The starting design was a nanobody (VHH) that sat against a glutaredoxin from Betaproteobacteria, touching it with all three CDRs. Every structure and every verdict on binding given here came from computation, and none from experiment.

Target sequence: MTHGTPTSQAATCPAVLTLYGRAWCHLCDDMRAALEPLLAEFGARVDVIDIDADPALEARYNEAVPVLSCDGVELCRYHFDEVRVRAVLSARNNAPASPALP

Starting binder sequence: QLQLVESGGGLVQAGGSMRLSCAASGSIPNGPIGWHRQAPGKQRELVAAIRGGRIYYDDSVKGRFTISRDNTKNTVYLQMNSLKVEDTAVYYCARANFHRGEFEYWGQGTQVTVSS

Structure prediction before any mutation:
Amino acid sequence: MTHGTPTSQAATCPAVLTLYGRAWCHLCDDMRAALEPLLAEFGARVDVIDIDADPALEARYNEAVPVLSCDGVELCRYHFDEVRVRAVLSARNNAPASPALP
Amino acid sequence: QLQLVESGGGLVQAGGSMRLSCAASGSIPNGPIGWHRQAPGKQRELVAAIRGGRIYYDDSVKGRFTISRDNTKNTVYLQMNSLKVEDTAVYYCARANFHRGEFEYWGQGTQVTVSS
């Protein structure tokens, strides 16, 4: 049945966020620390990416870190946006599973 | 895989000077490279670190130690002047990792012994 149909209920996957940053970066450390309570509250994970370990990422982000994204969509950068991140995590945890294709 | 190898240690009289080298097997990655030391019976401590133009020194070595980086030689140096007996330790270099602020690629270390 379609997305409004009550009979199709699958377990939601835990959200996986991506945090781009670098060592010795105060803003990067602050964002990681601010994110931790929300990860615990929503049962979500973060993939932490050291941009200095990959020349392509270093070139792309350079001084513009930290960047927090979900599913390739930027949620915030430089400073943690708790309201936006909480909204995204809430929506993902409540979203119906949608992989039921013909 | 990146390898960091320390060298340049040895025996030196108090008040003397010594330069340590941390050589990388390839290009030194961006990210901080730090010199640490561990004296007998003490915990390993960060002494100095460098990333680009940003430099950190522990208070115990400020004005006496100088860290520098030569990318053409893939080497980070620690120039140690006005050495004290308290500087006696095994010195290690390592790269800081963003994940959890840990240091990685620890070498075997180089012994520095300062005699009075």
């Amino acid at each position: 049945m379609t997305h409004g149909t009550p009979t199709s209920q699958a377990a939601t996957c835990p959200a996986v966020l991506t945090l781009y940053g670098r060592a010795w970066c105060h803003l990067c450390d602050d964002m990681r620390a601010a994110l931790e309570p929300l990860l615990a509250e929503f049962g979500a994970r973060v993939d932490v990416i050291d941009i200095d370990a990959d020349p392509a990422l270093e070139a792309r982000y350079n001084e513009a870190v930290p960047v927090l994204s979900c599913d390739g969509v930027e949620l915030c950068r430089y400073h943690f946006d708790e309201v936006r991140v909480r909204a995204v995590l809430s929506a993902r945890n409540n979203a119906p599973a949608s992989p039921a294709l013909p | 895989q990146l390898q960091l190898v320390e060298s340049g240690g040895g025996l030196v009289q108090a008040g003397g000077s010594m330069r340590l080298s941390c050589a990388a097997s390839g290009s030194i990655p961006n990210g901080p490279i730090g010199w640490h030391r561990q004296a007998p019976g003490k915990q390993r401590e960060l002494v100095a670190a460098i990333r680009g133009g940003r430099i950190y020194y522990d208070d115990s070595v400020k004005g006496r130690f100088t860290i520098s980086r030569d990318n053409t030689k893939n080497t980070v140096y620690l120039q140690m002047n006005s050495l004290k007996v308290e500087d006696t330790a095994v010195y290690y270099c390592a790269r800081a990792n963003f994940h959890r602020g840990e240091f990685e690629y620890w070498g075997q270390g180089t012994q520095v012994t300062v005699s009075s």

Residues were numbered sequentially along each chain, without an antibody numbering scheme. In the binder's CDR3, Phe98 lay among target Leu19, Gly21, Arg22, Ala23, Cys28, Arg32, Val48 and Asp50, and its backbone hydrogen-bonded to Arg32 and Asp50. Binder Arg95 formed a salt bridge with that same aspartate. The binder's CDR2 gathered Ala49, Arg51, Arg54 and Tyr56 around Trp24, in a target loop. From CDR1, Pro32 rested on target Ala23 and Trp24, and Asn30 on target Asp52.

In round 1, the Tyr56Trp + Asn97Glu + His99Ser change hurt predicted binding. Binder Tyr56 had leaned on target Trp24, while Asn97 had grazed target Ala23 and Asp50, and His99 target Arg32 and Val48. The variant could not be placed reliably. A glutamate near Asp50 may have been repelled, but the swaps were not tested separately. The starting design remained the current lead.

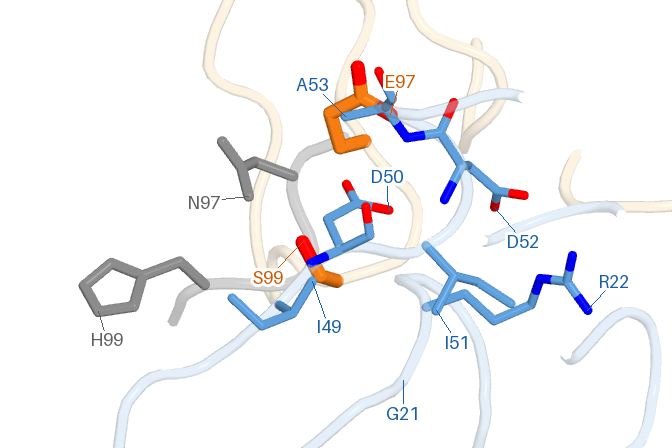
His99Ser and Asn97Glu overlaid on the earlier pose near target Arg22, Ile49 and Asp50, with old side chains gray, new ones orange and target residues blue. In every panel, a dashed line is a polar contact in that particular model; some don't hold up in repeat predictions, and the text doesn't count them.

Round 2 examined binding for the Arg51Ala variant, and the computed result was rough parity with the current lead. In CDR2, Arg51 had hydrogen-bonded to the backbone of target Trp24 while sitting near the like charge of target Arg22. Alanine shed both interactions but still touched Trp24. The pose shifted: binder Arg54 and Gly101 gained hydrogen bonds to Trp24, Tyr56 left it, and Phe98 exchanged target Leu19 and Cys28 for Ile49. Gains and losses apparently cancelled, and the swap was not kept.

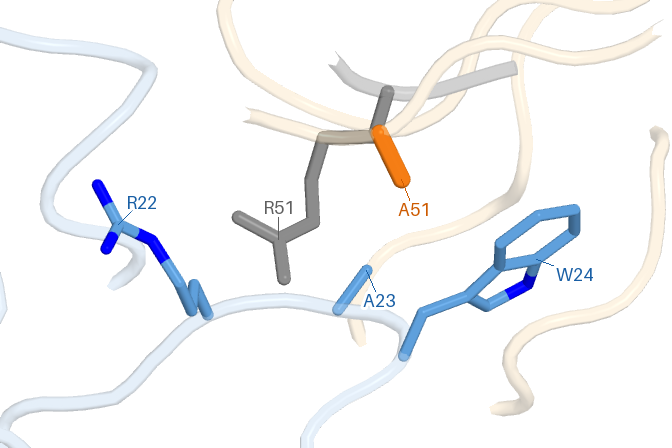
Arg51Ala beside target Arg22, Ala23 and Trp24.

Where Gly101Glu was made, in round 3, the binder's predicted affinity fell. This CDR3 glycine had only brushed target Arg32. Glutamate could in principle pair with that arginine, but target Asp29 was also close, and no dependable pose emerged to show what happened.

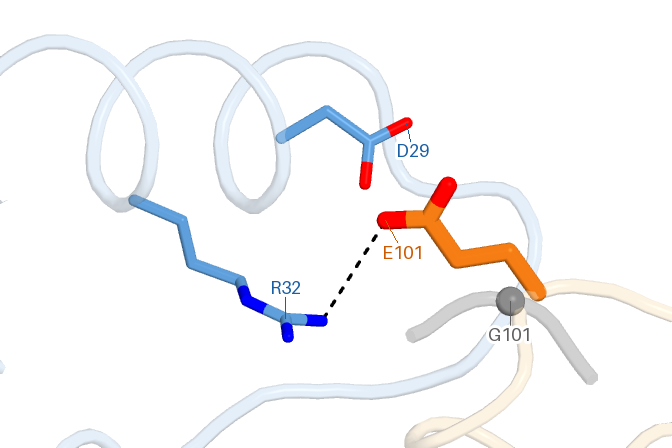
Gly101Glu with target Asp29 and Arg32.

The Ala49Val + Tyr56Trp + Phe98Tyr change of round 4 weakened modelled binding. It enlarged two binder side chains that had touched target Trp24 and added a hydroxyl to the closely surrounded ring of Phe98. Crowding at either patch was plausible, although the placement was uncertain and no single swap could be blamed.

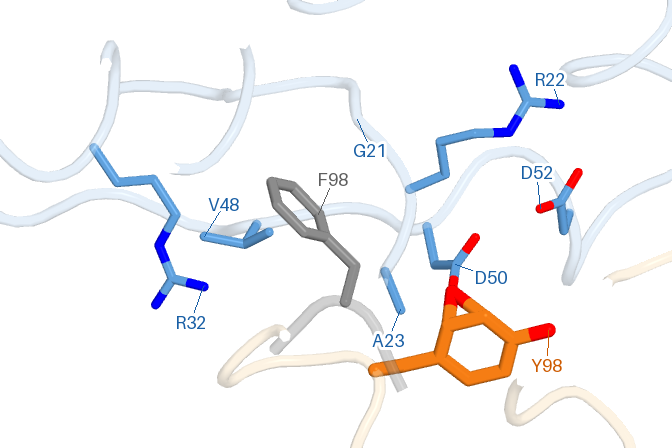
Phe98Tyr among target Gly21, Arg22, Arg32, Val48 and Asp50.

Round 5 assessed the Gly31Tyr variant, and the prediction was a loss relative to the current lead. Gly31, in CDR1, had made only glancing contact with target Asp52, and with tyrosine the binder found no clear position. The loop may have needed glycine's small size or its backbone freedom.

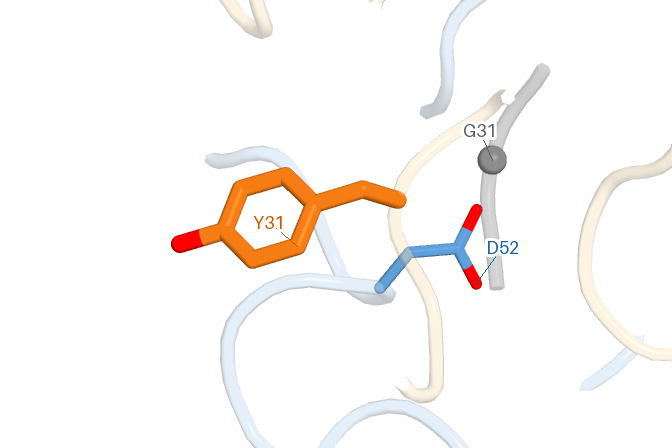
Gly31Tyr next to target Asp52.

With Gly31Tyr + His99Thr + Glu102Gly in round 6, expected affinity declined. Binder Gly31 and His99 had been at the fringe of the interface, and Glu102 had no consistent partner on the target. The new contacts could not be established. Since Gly31Tyr had been unfavorable alone, the round said little about the other two swaps.

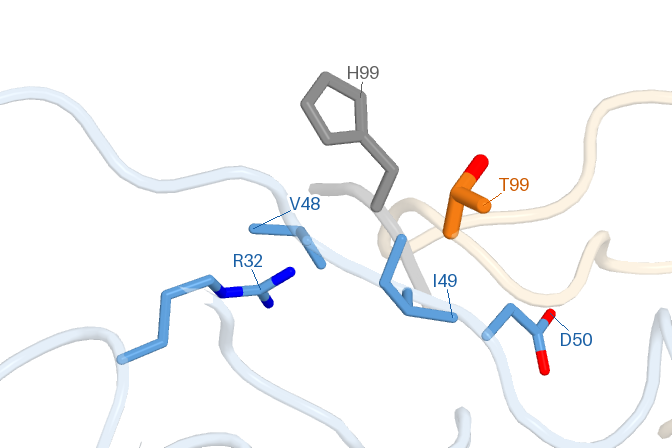
His99Thr overlaid on the earlier pose, with target Arg32, Val48, Ile49 and Asp50.

In round 7, the Asn97Thr + His99Thr + Gly101Asn change helped predicted binding. Where binder His99 had merely skimmed target Arg32 and Val48, Thr99 made a backbone hydrogen bond to Arg32. Thr97 kept the light contact with target Ala23 and Asp50, and position 101 now brushed target Asp29 instead of Arg32. The branched threonines may have steadied CDR3 on either side of Phe98, though the credit belonged to the set as a whole. This variant became the current lead.

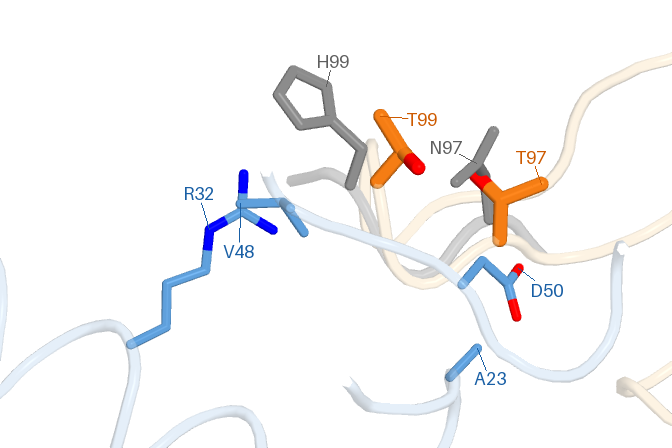
His99Thr and Asn97Thr with target Ala23, Arg32, Val48 and Asp50.

Binding of the Gly31Leu variant was examined in round 8, and the computed result was a large loss against the current lead. The glycine had lain just within reach of target Asp52, and the leucine variant had no trustworthy pose. Aliphatic and aromatic replacements had both fared poorly, suggesting that bulk was the problem.

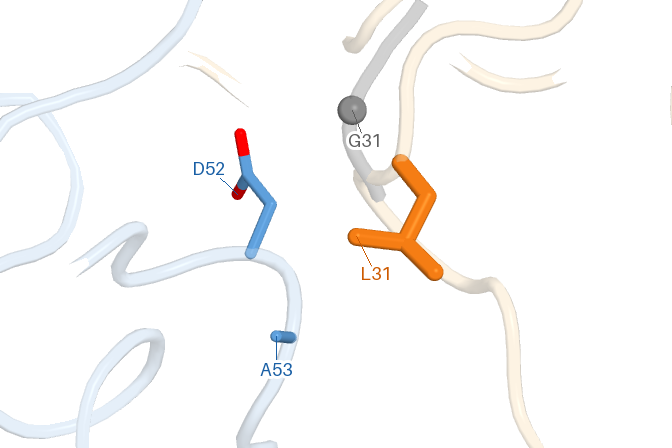
Gly31Leu superimposed on the earlier pose near target Asp52 and Ala53.

Where Phe98Tyr was made alone, in round 9, predicted affinity dropped steeply. The binder's phenyl ring had occupied a site lined partly by target Leu19, Cys28 and Val48. No reliable complex was obtained with tyrosine. Burying a hydroxyl without a good partner is costly, which may have explained so large an effect from one added oxygen.

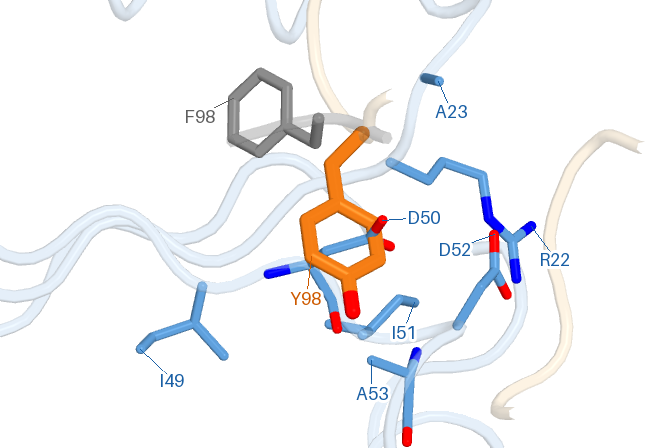
Phe98Tyr overlaid on the earlier pose, with target Arg22, Ala23, Ile49 and Asp50.

The Thr97Glu change in round 10 badly hurt modelled binding. Binder Thr97 had lightly touched target Ala23 and Asp50, and the variant's position was unresolved. A carboxylate here would probably have been repelled by Asp50 and nearby target Asp52.

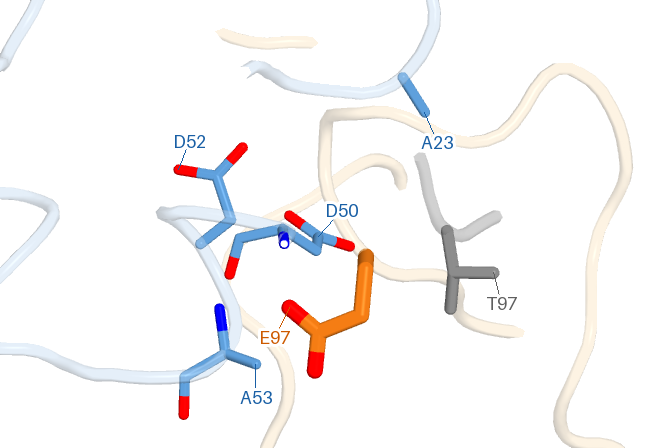
Thr97Glu superimposed on the earlier pose beside target Ala23, Asp50, Asp52 and Ala53.

Round 11 tested Asn30Tyr + Gly31Tyr + Phe98Tyr, and predicted binding came out far below that of the current lead. In the lead, binder Asn30 lay against target Asp52 and hydrogen-bonded to target Glu58. The variant gave no credible arrangement. Its other two swaps had each been harmful alone, so the effect of Asn30Tyr stayed unknown.

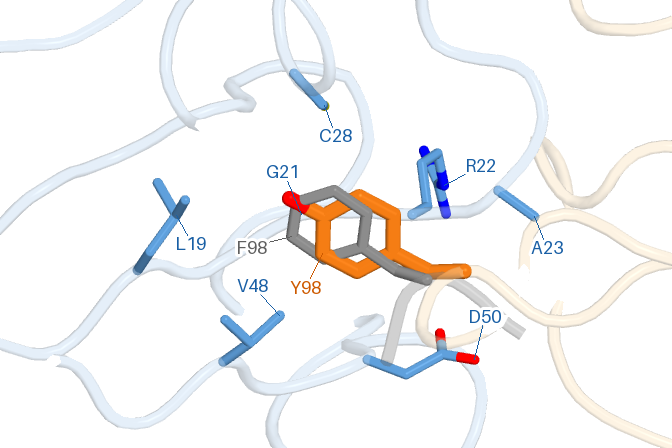
Phe98Tyr with target Leu19, Gly21, Cys28, Val48 and Asp50.

With Arg95Lys + Thr99Gln + Asn101Asp in round 12, expected affinity fell sharply. Binder Arg95 had paired with target Asp50 and hydrogen-bonded to the backbone of target Asp52, while Thr99 had bonded to target Arg32. Lysine might not have reproduced arginine's reach and geometry, and Asp101 would have brought like charge toward target Asp29. Without a firm pose or separate tests, these explanations could not be told apart.

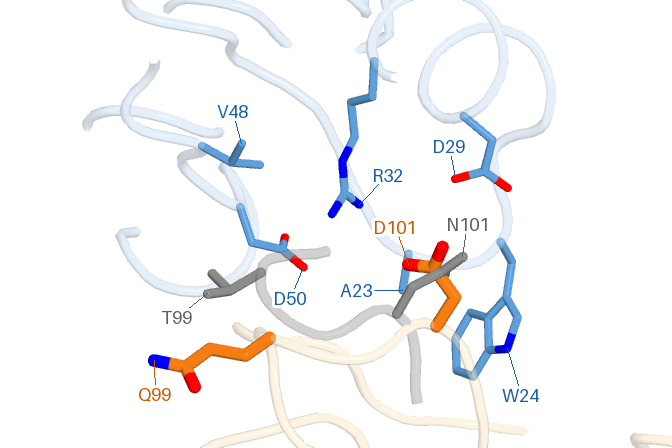
Asn101Asp and Thr99Gln near target Asp29, Arg32, Val48 and Asp50.

In round 13, the Thr97Val change hurt predicted binding. Valine grazed target Ala23 and Asp50 just as threonine had, and binder Thr99 even gained contact with Asp50, so the contacts did not explain the loss. Because valine has nearly the shape of threonine, the hydroxyl may have mattered.

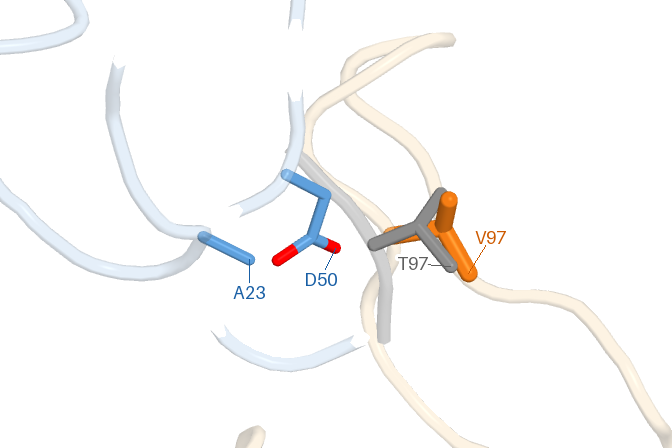
Thr97Val beside target Ala23 and Asp50.

Round 14 examined the Thr97Ile variant, and the computed result was a loss relative to the current lead. The faint contacts with target Ala23 and Asp50 were again unchanged. Together with valine and glutamate, this suggested that binder position 97 preferred a polar but uncharged side chain.

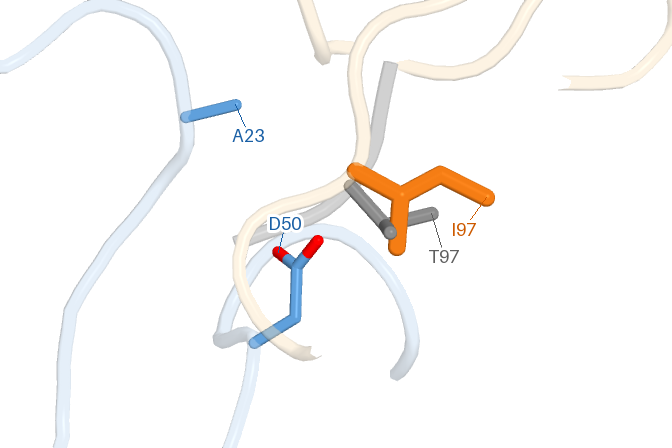
Thr97Ile beside target Ala23 and Asp50.

Where Gly52Arg was made, in round 15, the binder's predicted affinity climbed. This CDR2 glycine had had no lasting contact with the target. Arginine reached out to form a salt bridge with target Glu58 and a hydrogen bond to target Asn62. These seemingly outweighed its closeness to the positive charge of target Arg22, and the swap joined the current lead.

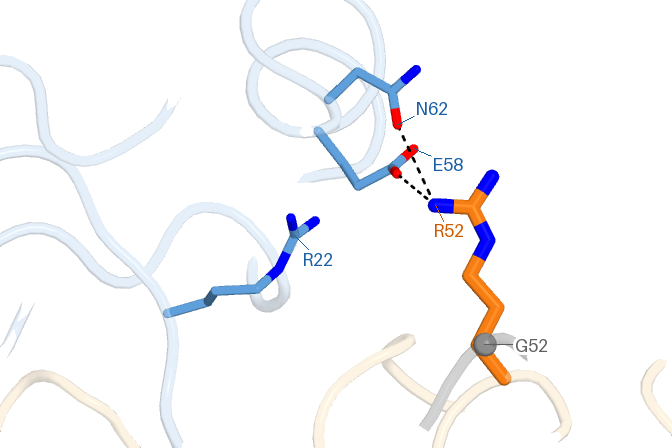
Gly52Arg with target Arg22, Glu58 and Asn62.

The Ala96Leu change in round 16 helped modelled binding. In CDR3, Ala96 had scarcely reached target Ala23, Trp24 and Asp50, whereas leucine settled against Ala23. Binder Arg54 and Tyr56 regained contact with Trp24, and Phe98 with Ala23. Binder Arg52 no longer sat close to target Arg22, although binder Phe103 lost its contact with Trp24. The larger nonpolar side chain probably filled spare room at the interface, and it was carried forward.

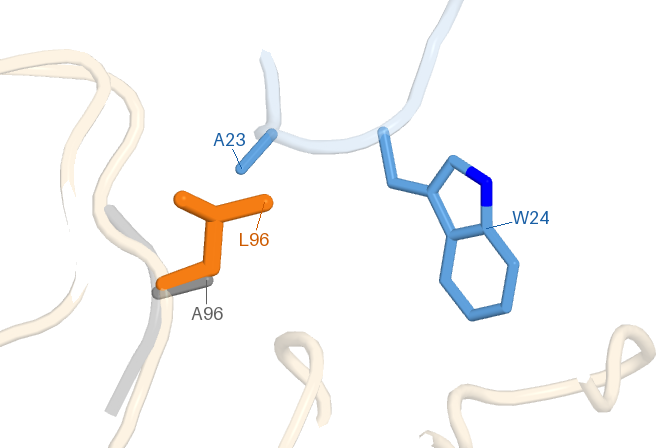
Ala96Leu next to target Ala23 and Trp24.

Round 17 examined Gly31Tyr on this updated lead, and the prediction was a large loss in binding. Unlike glycine, which had just brushed target Asp52, tyrosine lay against both Asp52 and Ala53, and binder Thr99 gained contact with target Val48. However, binder Arg95 lost its salt bridge to target Asp50, and Phe98 lost touch with target Ala23. Added bulk at the edge appeared to have disturbed more valuable interactions at the center.

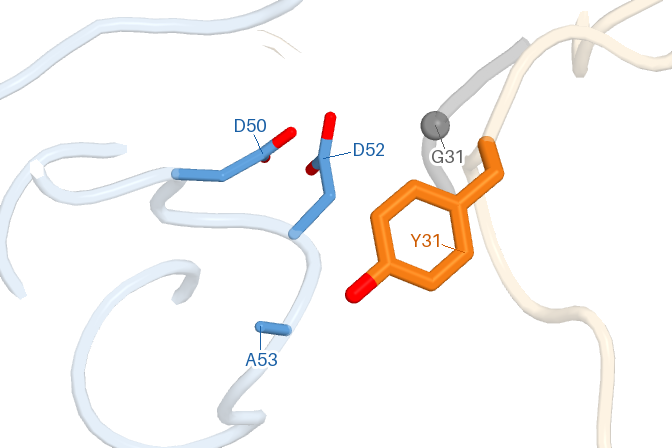
Gly31Tyr with target Asp50, Asp52 and Ala53.

With Phe98Trp in round 18, predicted affinity declined. Tryptophan kept all of the phenylalanine's contacts, extended to target Tyr20 and Ile49, and hydrogen-bonded to target Asp29. The contacts therefore did not account for the loss. As with tyrosine, a larger and more polar ring may have suited the site less well.

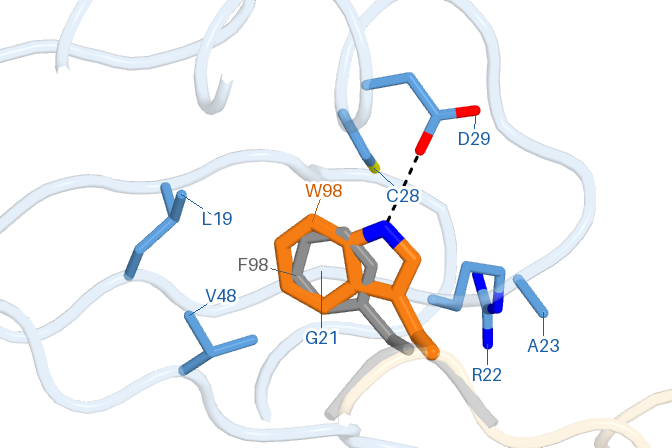
Phe98Trp among target Leu19, Gly21, Cys28, Asp29 and Val48.

In round 19, the Pro29Ser + Ile33Met + Leu96Asp change severely hurt computed binding. Binder Pro29 had grazed target Asp52, Ile33 had made no regular contact, and Leu96 had rested on target Ala23. The variant could not be positioned with confidence. Aspartate would have replaced nonpolar packing with a negative charge near target Asp50, but the CDR1 swaps could also have contributed.

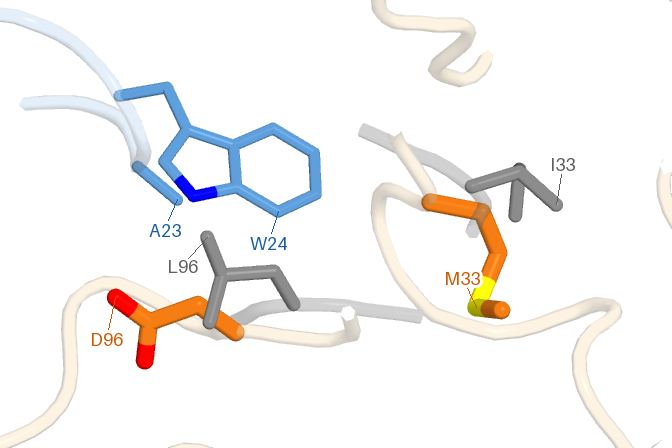
Leu96Asp and Ile33Met with target Ala23 and Trp24.

The best design overall was the lead from round 16, carrying Gly52Arg + Ala96Leu + Asn97Thr + His99Thr + Gly101Asn. Its predicted binding was far better than that of the starting design, and its interface was modelled with confidence. In that complex, binder Arg52 formed its salt bridge with target Glu63 instead of Glu58, so its exact partner was uncertain.

Final binder sequence: QLQLVESGGGLVQAGGSMRLSCAASGSIPNGPIGWHRQAPGKQRELVAAIRRGRIYYDDSVKGRFTISRDNTKNTVYLQMNSLKVEDTAVYYCARLTFTRNEFEYWGQGTQVTVSS

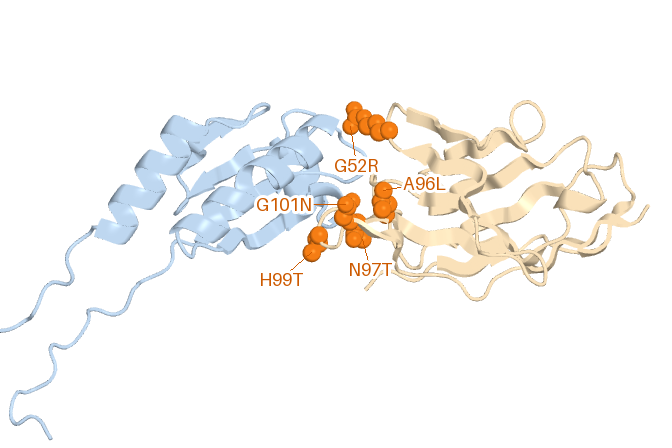
The whole final complex, with the target pale blue, the binder pale orange and side chains that differ from the start as orange spheres.

Overall, the predictions favored a binder anchored by Phe98 in the site around target Leu19, Cys28 and Val48, with phenylalanine preferred over tyrosine or tryptophan. Around this anchor, they favored Arg95 paired with target Asp50, a nonpolar leucine at 96 against target Ala23, and backbone hydrogen bonds from positions 98 and 99 to target Arg32. Threonines at binder positions 97 and 99 and asparagine at 101 were favored as a group, and at 97 threonine also outperformed valine, isoleucine and glutamate.

Outside CDR3, the favored design enclosed target Trp24 with binder Pro32, Ala49, Arg51, Arg54 and Tyr56, although alanine had been tolerated at 51. It also placed an arginine at binder position 52 within reach of target Glu58 or Glu63, kept Asn30 hydrogen-bonded to Glu58, and retained glycine at 31. The predictions disfavored bulky side chains at 31, and every variant that added an acidic residue at binder position 96, 97 or 101, near the target's aspartates. Extra contact alone did not ensure better predicted binding, since Tyr31 and Trp98 each touched more of the target and still fared worse.